# Fitting a minibinder to a DUF3077 domain-containing protein

The site on this DUF3077 domain-containing protein mixes two kinds of chemistry. Its helices present nonpolar side chains such as Leu47, Met54 and Val87 alongside charged ones such as Asp44, Lys84 and Glu88. A binder has to cover the first kind without stranding the second away from water. Here the binder is a 66-residue, three-helix minibinder.

Target sequence: MTDRKKPRDSSEPLKTSGIGSFGEGIGGRIDDRLFRTTAGHDLDYALEQSTVLMSCVHKLTLQAAVDQDYTLVWAAHYLSGMAKALVEDVAHVMAAGAPDSEGKLAP

Starting binder: SALDDFFDISEEEMYEIGEDSNEGKMTPRVREYLRKVKEFLLEMIGELPEFAEEFKEAIEIIESLN

Backbone model:
Amino acid sequence: MTDRKKPRDSSEPLKTSGIGSFGEGIGGRIDDRLFRTTAGHDLDYALEQSTVLMSCVHKLTLQAAVDQDYTLVWAAHYLSGMAKALVEDVAHVMAAGAPDSEGKLAP
Amino acid sequence: SALDDFFDISEEEMYEIGEDSNEGKMTPRVREYLRKVKEFLLEMIGELPEFAEEFKEAIEIIESLN
């Protein structure tokens, strides 16, 4: 019997768990969040996508300030929420060591 | 990737951070990457204060991994 009891440092890589939520309204209310990461994705892929999203946000926040355009502010918010939720999910599974099957989504 | 220029992280380094993360290993380079993400989130709190709550939430999780 191998170290299947705990997949940490074991034969299977960690995957996202789908706990990263984002997209809240003004004032930071968790109940307003409409979006969540999905479970079963490689962590390296999730981190790569998060870095791309953060680059986009940086450009959008500069443009939103120049234009004083709240549509650009909302765009930056949702994209930064995506990046935040991906990193949150990755950090969560690394701390907890809770690898899920790709089919363990809770519809 | 294109974001490597923004975070000043080479494509090769990002690949290694990803592999460490896949294996659940909190290596120094993973910790440094998470520190850069934390700095970004802190900047976003300053730029988008009306959305600060979810950024602070992620910062707390990153800090818990020390």

Every structure and binding effect described here is a computational prediction, not a measurement. Each mutant is made from, and compared with, the best design so far, called the incumbent.

## Mutant 1

The edit is tyrosine 33 to glutamate, in the binder's second helix, where the ring rests on target Leu47. The mutant is expected to be a much weaker binder and is dropped. No reliable bound structure emerges. Putting a charge against a leucine, in place of an aromatic ring, is probably costly.

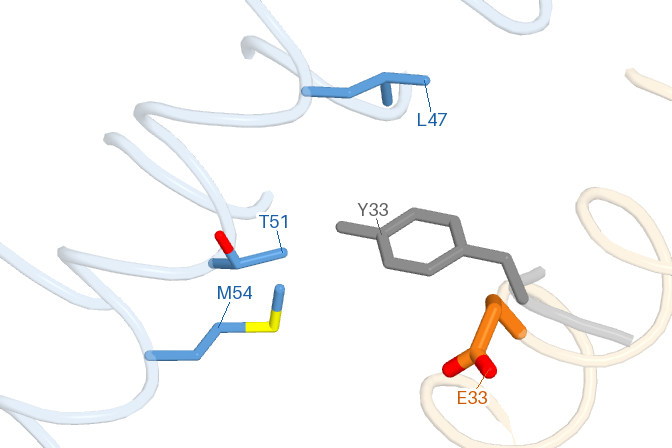
Tyrosine 33 to glutamate beside Leu47, Thr51 and Met54, with the old side chain gray, the new one orange and target residues blue. Throughout, dashed lines are the polar contacts of just the one model drawn; the discussion ignores those that don't recur across predictions.

## Mutant 2

In the first helix, the edit is isoleucine 17 to tyrosine, replacing a side chain that only grazes target Leu47. Predicted affinity decreases sharply, so the starting design stays. The binder's placement becomes uncertain, perhaps because the larger ring has no room.

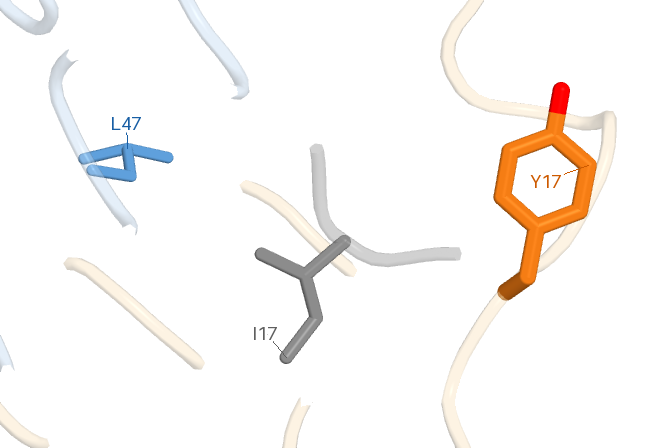
Isoleucine 17 to tyrosine near target Leu47.

## Mutant 3

Phenylalanine 51 to tyrosine alters a binder loop residue lying against target Trp74 and His77. This mutant is predicted to bind more tightly and becomes the incumbent. The ring keeps both partners and reaches target Glu24, while the second helix gains contact with target Ser80 and Lys84. A hydroxyl plausibly suits this partly polar edge, although no new hydrogen bond appears.

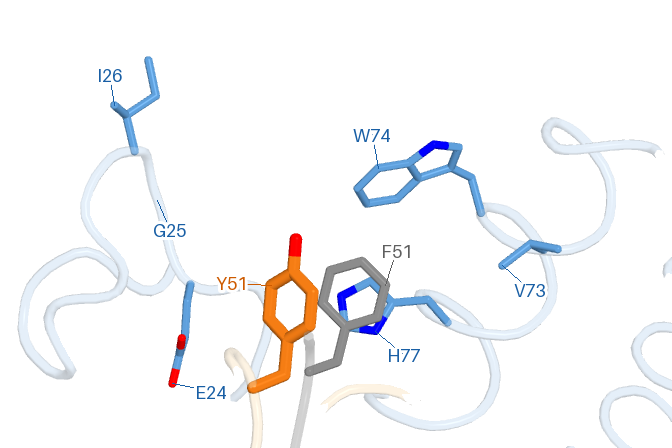
Phenylalanine 51 to tyrosine with target Glu24, Trp74 and His77.

## Mutant 4

The same loop takes the edit leucine 48 to phenylalanine, where the leucine touches target His77. Predicted affinity increases greatly, and the edit is kept. Phe48 covers target Ala76 as well as His77, and binder Glu54 gains a hydrogen bond to the target's Glu24 backbone. The broad ring probably fills space left open over the small alanine.

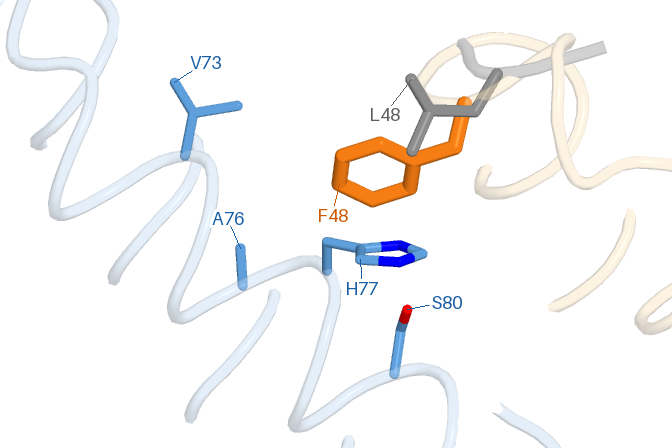
Leucine 48 to phenylalanine with target Val73, Ala76, His77 and Ser80.

## Mutant 5

Two edits come together: serine 21 to alanine, next to target Met94, and phenylalanine 55 to tyrosine, against target Ser80 and Lys84. The result is expected to be a stronger binder, and both carry forward. Ala21 contacts target Leu43 and Met94, while Tyr55 retains its packing and hydrogen-bonds to His77 and Ser80. Each seems to match its surroundings better, but the credit cannot be divided.

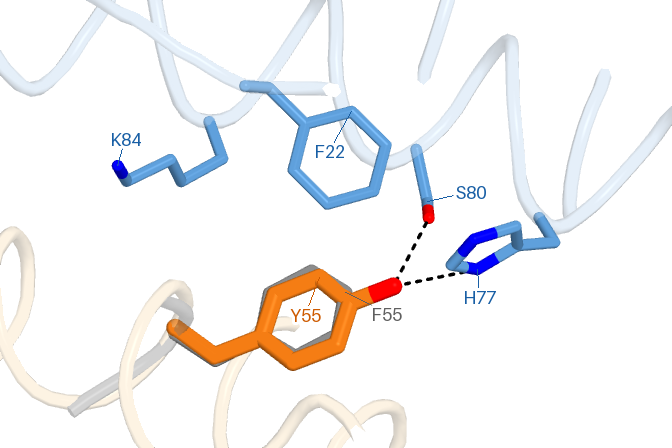
Phenylalanine 55 to tyrosine with target His77, Ser80 and Lys84.

## Mutant 6

Phenylalanine 40 to tyrosine changes a ring seated among target Met54, Val57, His58 and Ser80, and isoleucine 62 to valine shortens a side chain on target Val87. The mutant is predicted to bind far more weakly and is discarded. Tyr40 hydrogen-bonds to the Met54 backbone but loses His58 and Ser80, and Val62 hardly reaches Val87. Lost packing at either position may outweigh the new bond.

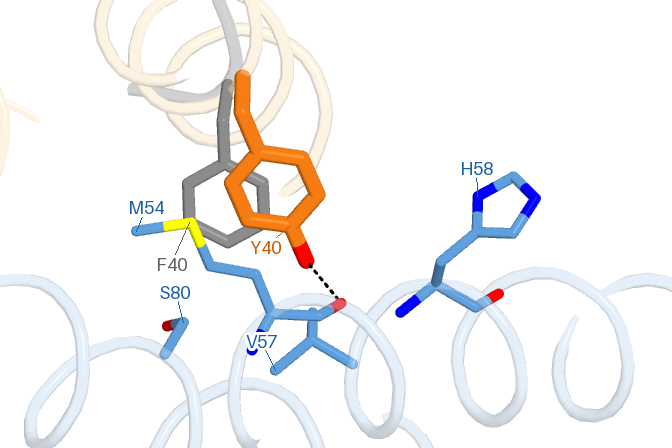
Phenylalanine 40 to tyrosine among target Met54, Val57, His58 and Ser80.

## Mutant 7

Near the binder's N-terminus, leucine 3 to isoleucine replaces a residue with no consistent target contact in the incumbent. Predicted affinity is essentially unchanged, and the leucine stays. Ile3 touches target Thr51, but this peripheral contact seems to add little.

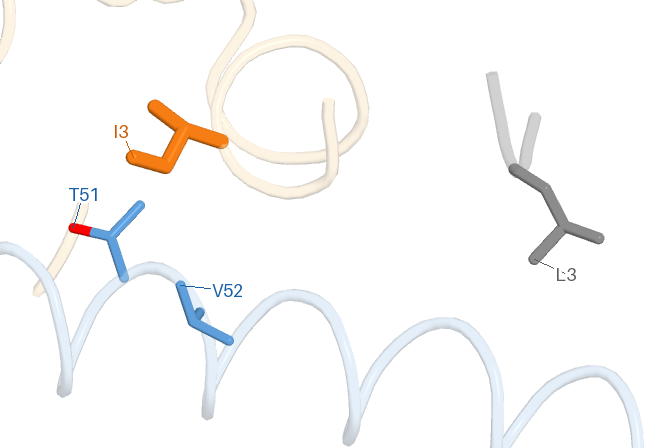
Leucine 3 to isoleucine beside target Thr51 and Val52.

## Mutant 8

The edits are glycine 18 to alanine, at a glancing contact with target Asp44, and tyrosine 33 to arginine. That tyrosine now lies on target Leu47 and hydrogen-bonds to its backbone and to Thr51. Predicted affinity decreases steeply, and neither edit is kept. The complex cannot be modelled with confidence. A charge at 33 is again suspect, though the added methyl at 18 may also crowd the interface.

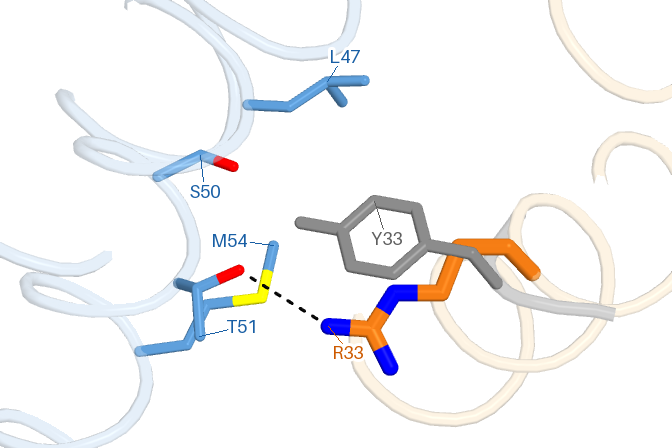
Tyrosine 33 to arginine with target Leu47, Ser50, Thr51 and Met54.

## Mutant 9

Glutamate 53 to proline falls early in the third helix, at a residue with no lasting target contact. The mutant is predicted to bind about as tightly as the incumbent, which stays. Proline finds no partner either, and it is probably tolerated because a helix's first turn often accepts it.

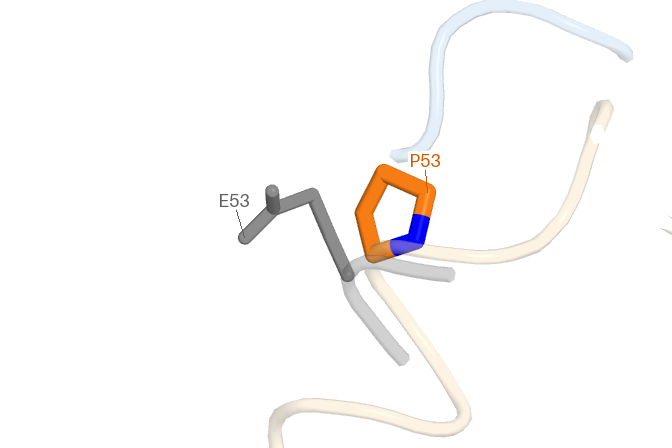
Glutamate 53 to proline, with no target residue close enough to draw.

## Mutant 10

Isoleucine 17 to valine trims a residue that brushes target Leu47, while tyrosine 33 to lysine replaces the ring bound to target Leu47 and Thr51. A weaker binder is expected, so the pair is set aside. Val17 still brushes Leu47, whereas Lys33 keeps only the hydrogen bond to Thr51. Uncovering Leu47 is the likelier cause, though the edits are not separated.

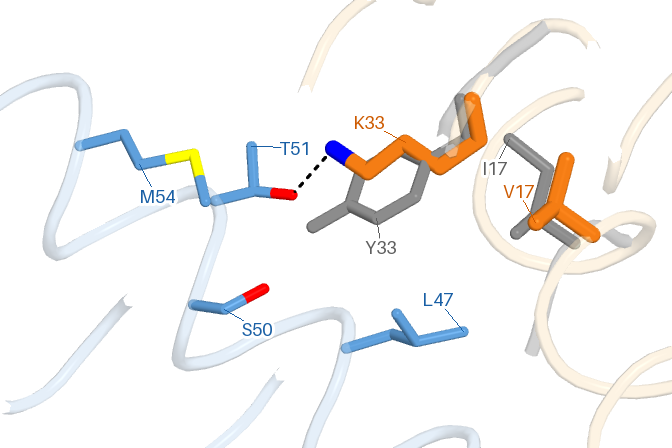
Tyrosine 33 to lysine and isoleucine 17 to valine near target Leu47 and Thr51.

## Mutant 11

Glutamate 43 to glutamine, in the second helix, neutralizes a side chain hydrogen-bonded to target His58. Predicted affinity holds level, and the incumbent remains. Gln43 has no regular partner, which suggests that the bond contributes little.

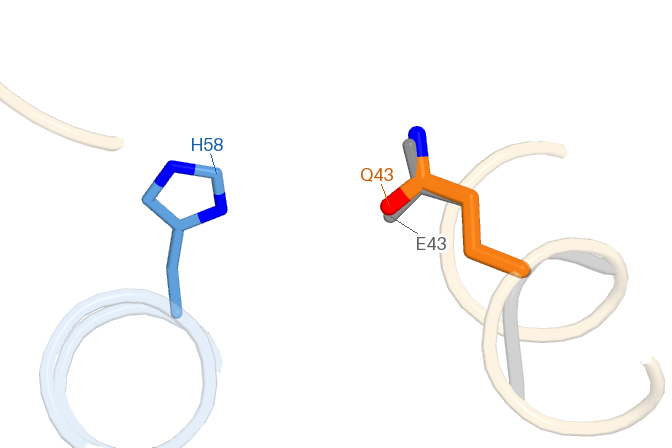
Glutamate 43 to glutamine beside target His58.

## Mutant 12

Phenylalanine 6 to leucine removes a ring from target Ser55 and His58. Tyrosine 55 to methionine removes another, which packs against target Ser80 and Lys84 and hydrogen-bonds to His77 and Ser80. The mutant is predicted to bind more weakly and is not kept. Leu6 touches target Met54 and His58, and Met55 preserves the packing without the hydrogen bonds. Their loss may matter, but binder Tyr33 also slips off target Leu47.

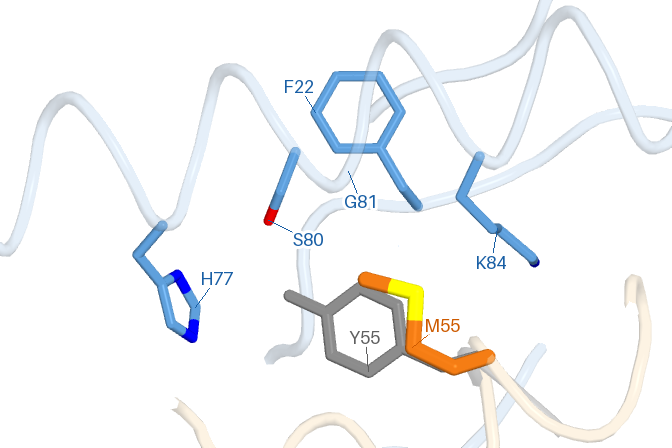
Tyrosine 55 to methionine with target His77, Ser80 and Lys84.

## Mutant 13

At the end of the third helix, leucine 65 to isoleucine reshapes a contact with target Ala91, Met94 and Ala95. No real change in affinity is predicted, so leucine is retained. Ile65 loses Met94 but covers both alanines, which appears sufficient.

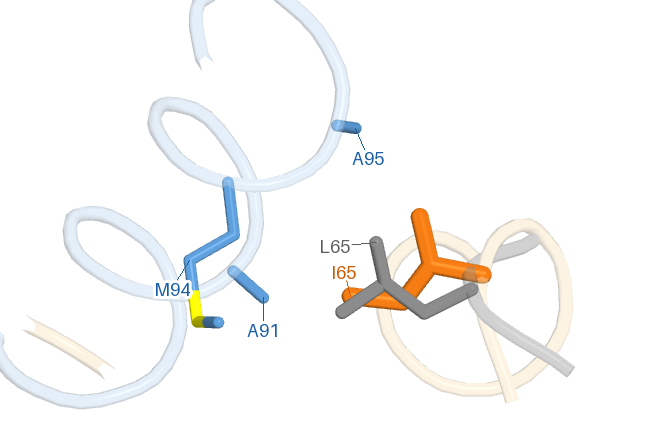
Leucine 65 to isoleucine with target Ala91, Met94 and Ala95.

## Mutant 14

Tyrosine 33 to phenylalanine removes the hydroxyl from the ring that contacts target Leu47 and Thr51, and valine 37 to alanine shrinks a residue touching target Met54 and Val87. Predicted affinity increases, making this the incumbent. Phe33 lies against Leu47 and Thr51 without hydrogen bonds, Ala37 keeps only Val87, and binder Val30 reaches target Met94. The ring seems to matter more than its hydroxyl, and alanine may let the helix settle closer, but either edit could supply the gain.

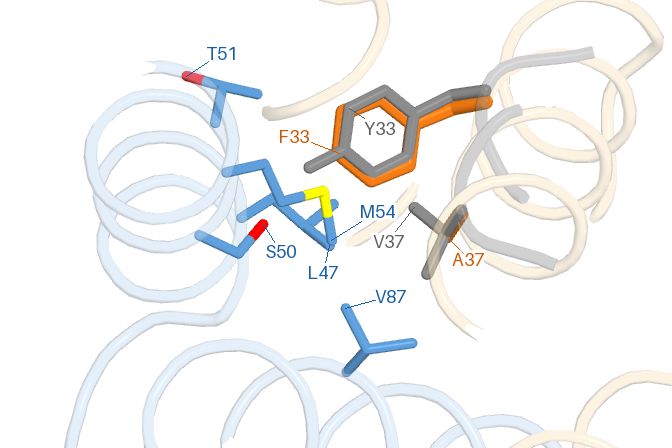
Tyrosine 33 to phenylalanine and valine 37 to alanine with target Leu47, Thr51, Met54 and Val87.

## Mutant 15

Asparagine 22 to isoleucine replaces a residue hydrogen-bonded to the backbone of target Leu14, Leu43 and Asp44, and to the Asp44 side chain. Alanine 37 to leucine enlarges the residue facing target Val87. The mutant is expected to be a far weaker binder and is dropped. It finds no dependable binding position. Isoleucine cannot make asparagine's side-chain bonds, and leucine may be too bulky at 37.

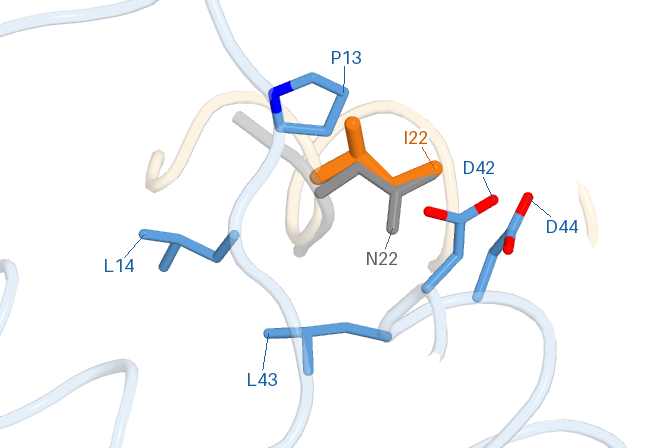
Asparagine 22 to isoleucine beside target Leu14, Leu43 and Asp44.

## Mutant 16

Leucine 41 to phenylalanine, against target Lys84, comes with isoleucine 62 to glutamine, against target Val87. Predicted affinity decreases markedly, and the incumbent stands. Phe41 spreads over target Ala83, Lys84 and Val87, but Gln62 leaves Val87 and binder Phe48 loses target Ala76. As in mutant 6, giving up isoleucine may hurt, although the new ring could also wedge the surfaces apart.

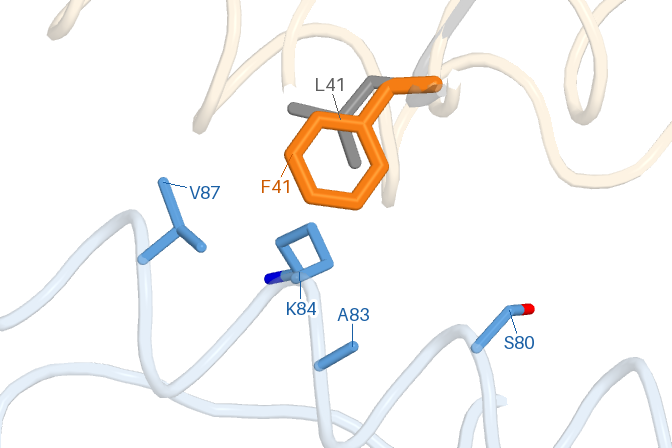
Leucine 41 to phenylalanine with target Ala83, Lys84 and Val87.

## Mutant 17

Glutamate 54 to glutamine neutralizes a residue that forms a salt bridge with target Arg33 and hydrogen bonds with the Gly23 and Glu24 backbone. Alanine 58 to glutamine lengthens one tucked against target Lys84 and Glu88. The mutant is predicted to bind much more weakly, and both edits are discarded. No trustworthy complex is obtained. The missing charge, crowding at 58, or both could be responsible.

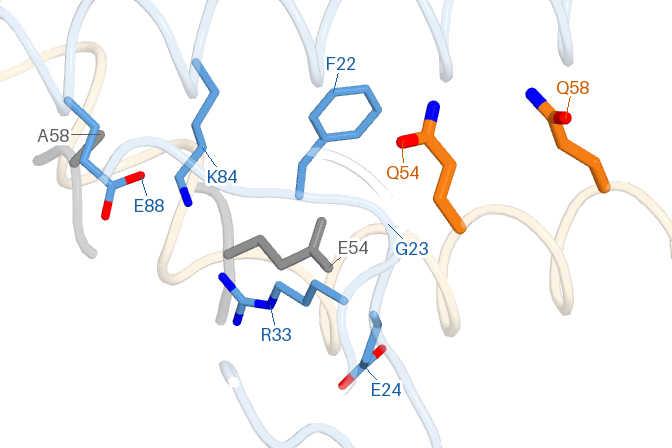
Glutamate 54 to glutamine and alanine 58 to glutamine with target Gly23, Glu24, Arg33, Lys84 and Glu88.

## Mutant 18

The edits are glycine 18 to tyrosine, just within reach of target Asp44, and methionine 26 to phenylalanine, in a loop resting on target Met94. A much weaker binder is expected, so neither is adopted. Tyr18 meets target Asp44, Leu47 and Glu48, but binder Asn22 loses its bond to the Asp44 side chain and Phe26 scarcely touches Met94. Bulk at 18 may lift the first helix, though the edit at 26 could share the blame.

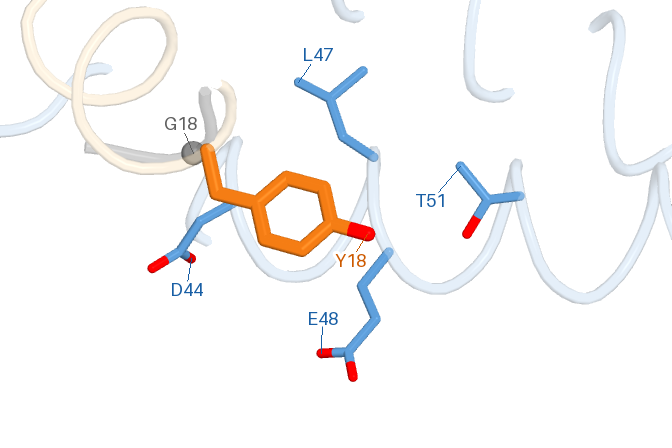
Glycine 18 to tyrosine with target Asp44, Leu47 and Glu48.

## Mutant 19

Alanine 58 to serine, against target Lys84 and Glu88, is paired with isoleucine 61 to arginine, against target Ala91 and His92. Predicted affinity decreases, and the incumbent is kept. Ser58 hydrogen-bonds to the Lys84 backbone, and Arg61 forms a salt bridge with Glu88 and a hydrogen bond with His92. These apparently fail to repay the lost Ala91 packing and binder Glu54's lost hydrogen bonds.

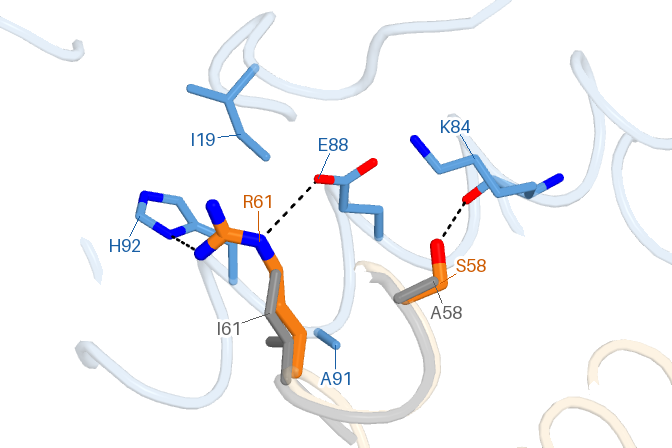
Isoleucine 61 to arginine and alanine 58 to serine with target Lys84, Glu88, Ala91 and His92.

## The final design

Mutant 14 is the best overall and is predicted to bind far more tightly than the start, with a confidently modelled interface. It carries Ala21, Phe33, Ala37, Phe48, Tyr51 and Tyr55.

Final binder: SALDDFFDISEEEMYEIGEDANEGKMTPRVREFLRKAKEFLLEMIGEFPEYAEEYKEAIEIIESLN

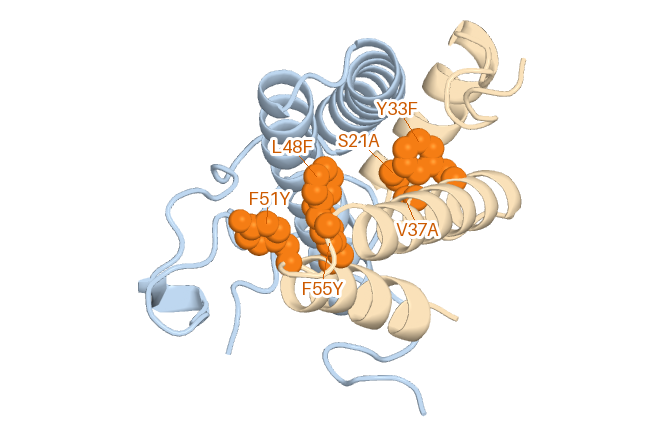
The final complex, with the target pale blue, the binder pale orange and side chains that differ from the start as orange spheres.

## What this target wants

The predictions favor aromatic rings along the target's helices: binder Phe33 on Leu47, Phe40 on Met54 and Val57, and Phe48 on Ala76 and His77. Tyrosine suits the more polar surroundings of binder positions 51 and 55, near target His77 and Ser80. Binder Ile61 and Ile62 continue the nonpolar cover over target Ala91 and Val87.

The best design also keeps two polar anchors, binder Asn22 at target Asp44 and binder Glu54 at target Arg33, and small residues at binder positions 18, 21, 37 and 58. Evidence for these, and for positions 40, 55, 61 and 62, comes from paired edits and is less certain. Binder positions 3, 43, 53 and 65 tolerate the substitutions tried.

The predictions argue against a charge at binder position 33, a large ring at 17, and trading close nonpolar packing for extra hydrogen bonds or salt bridges.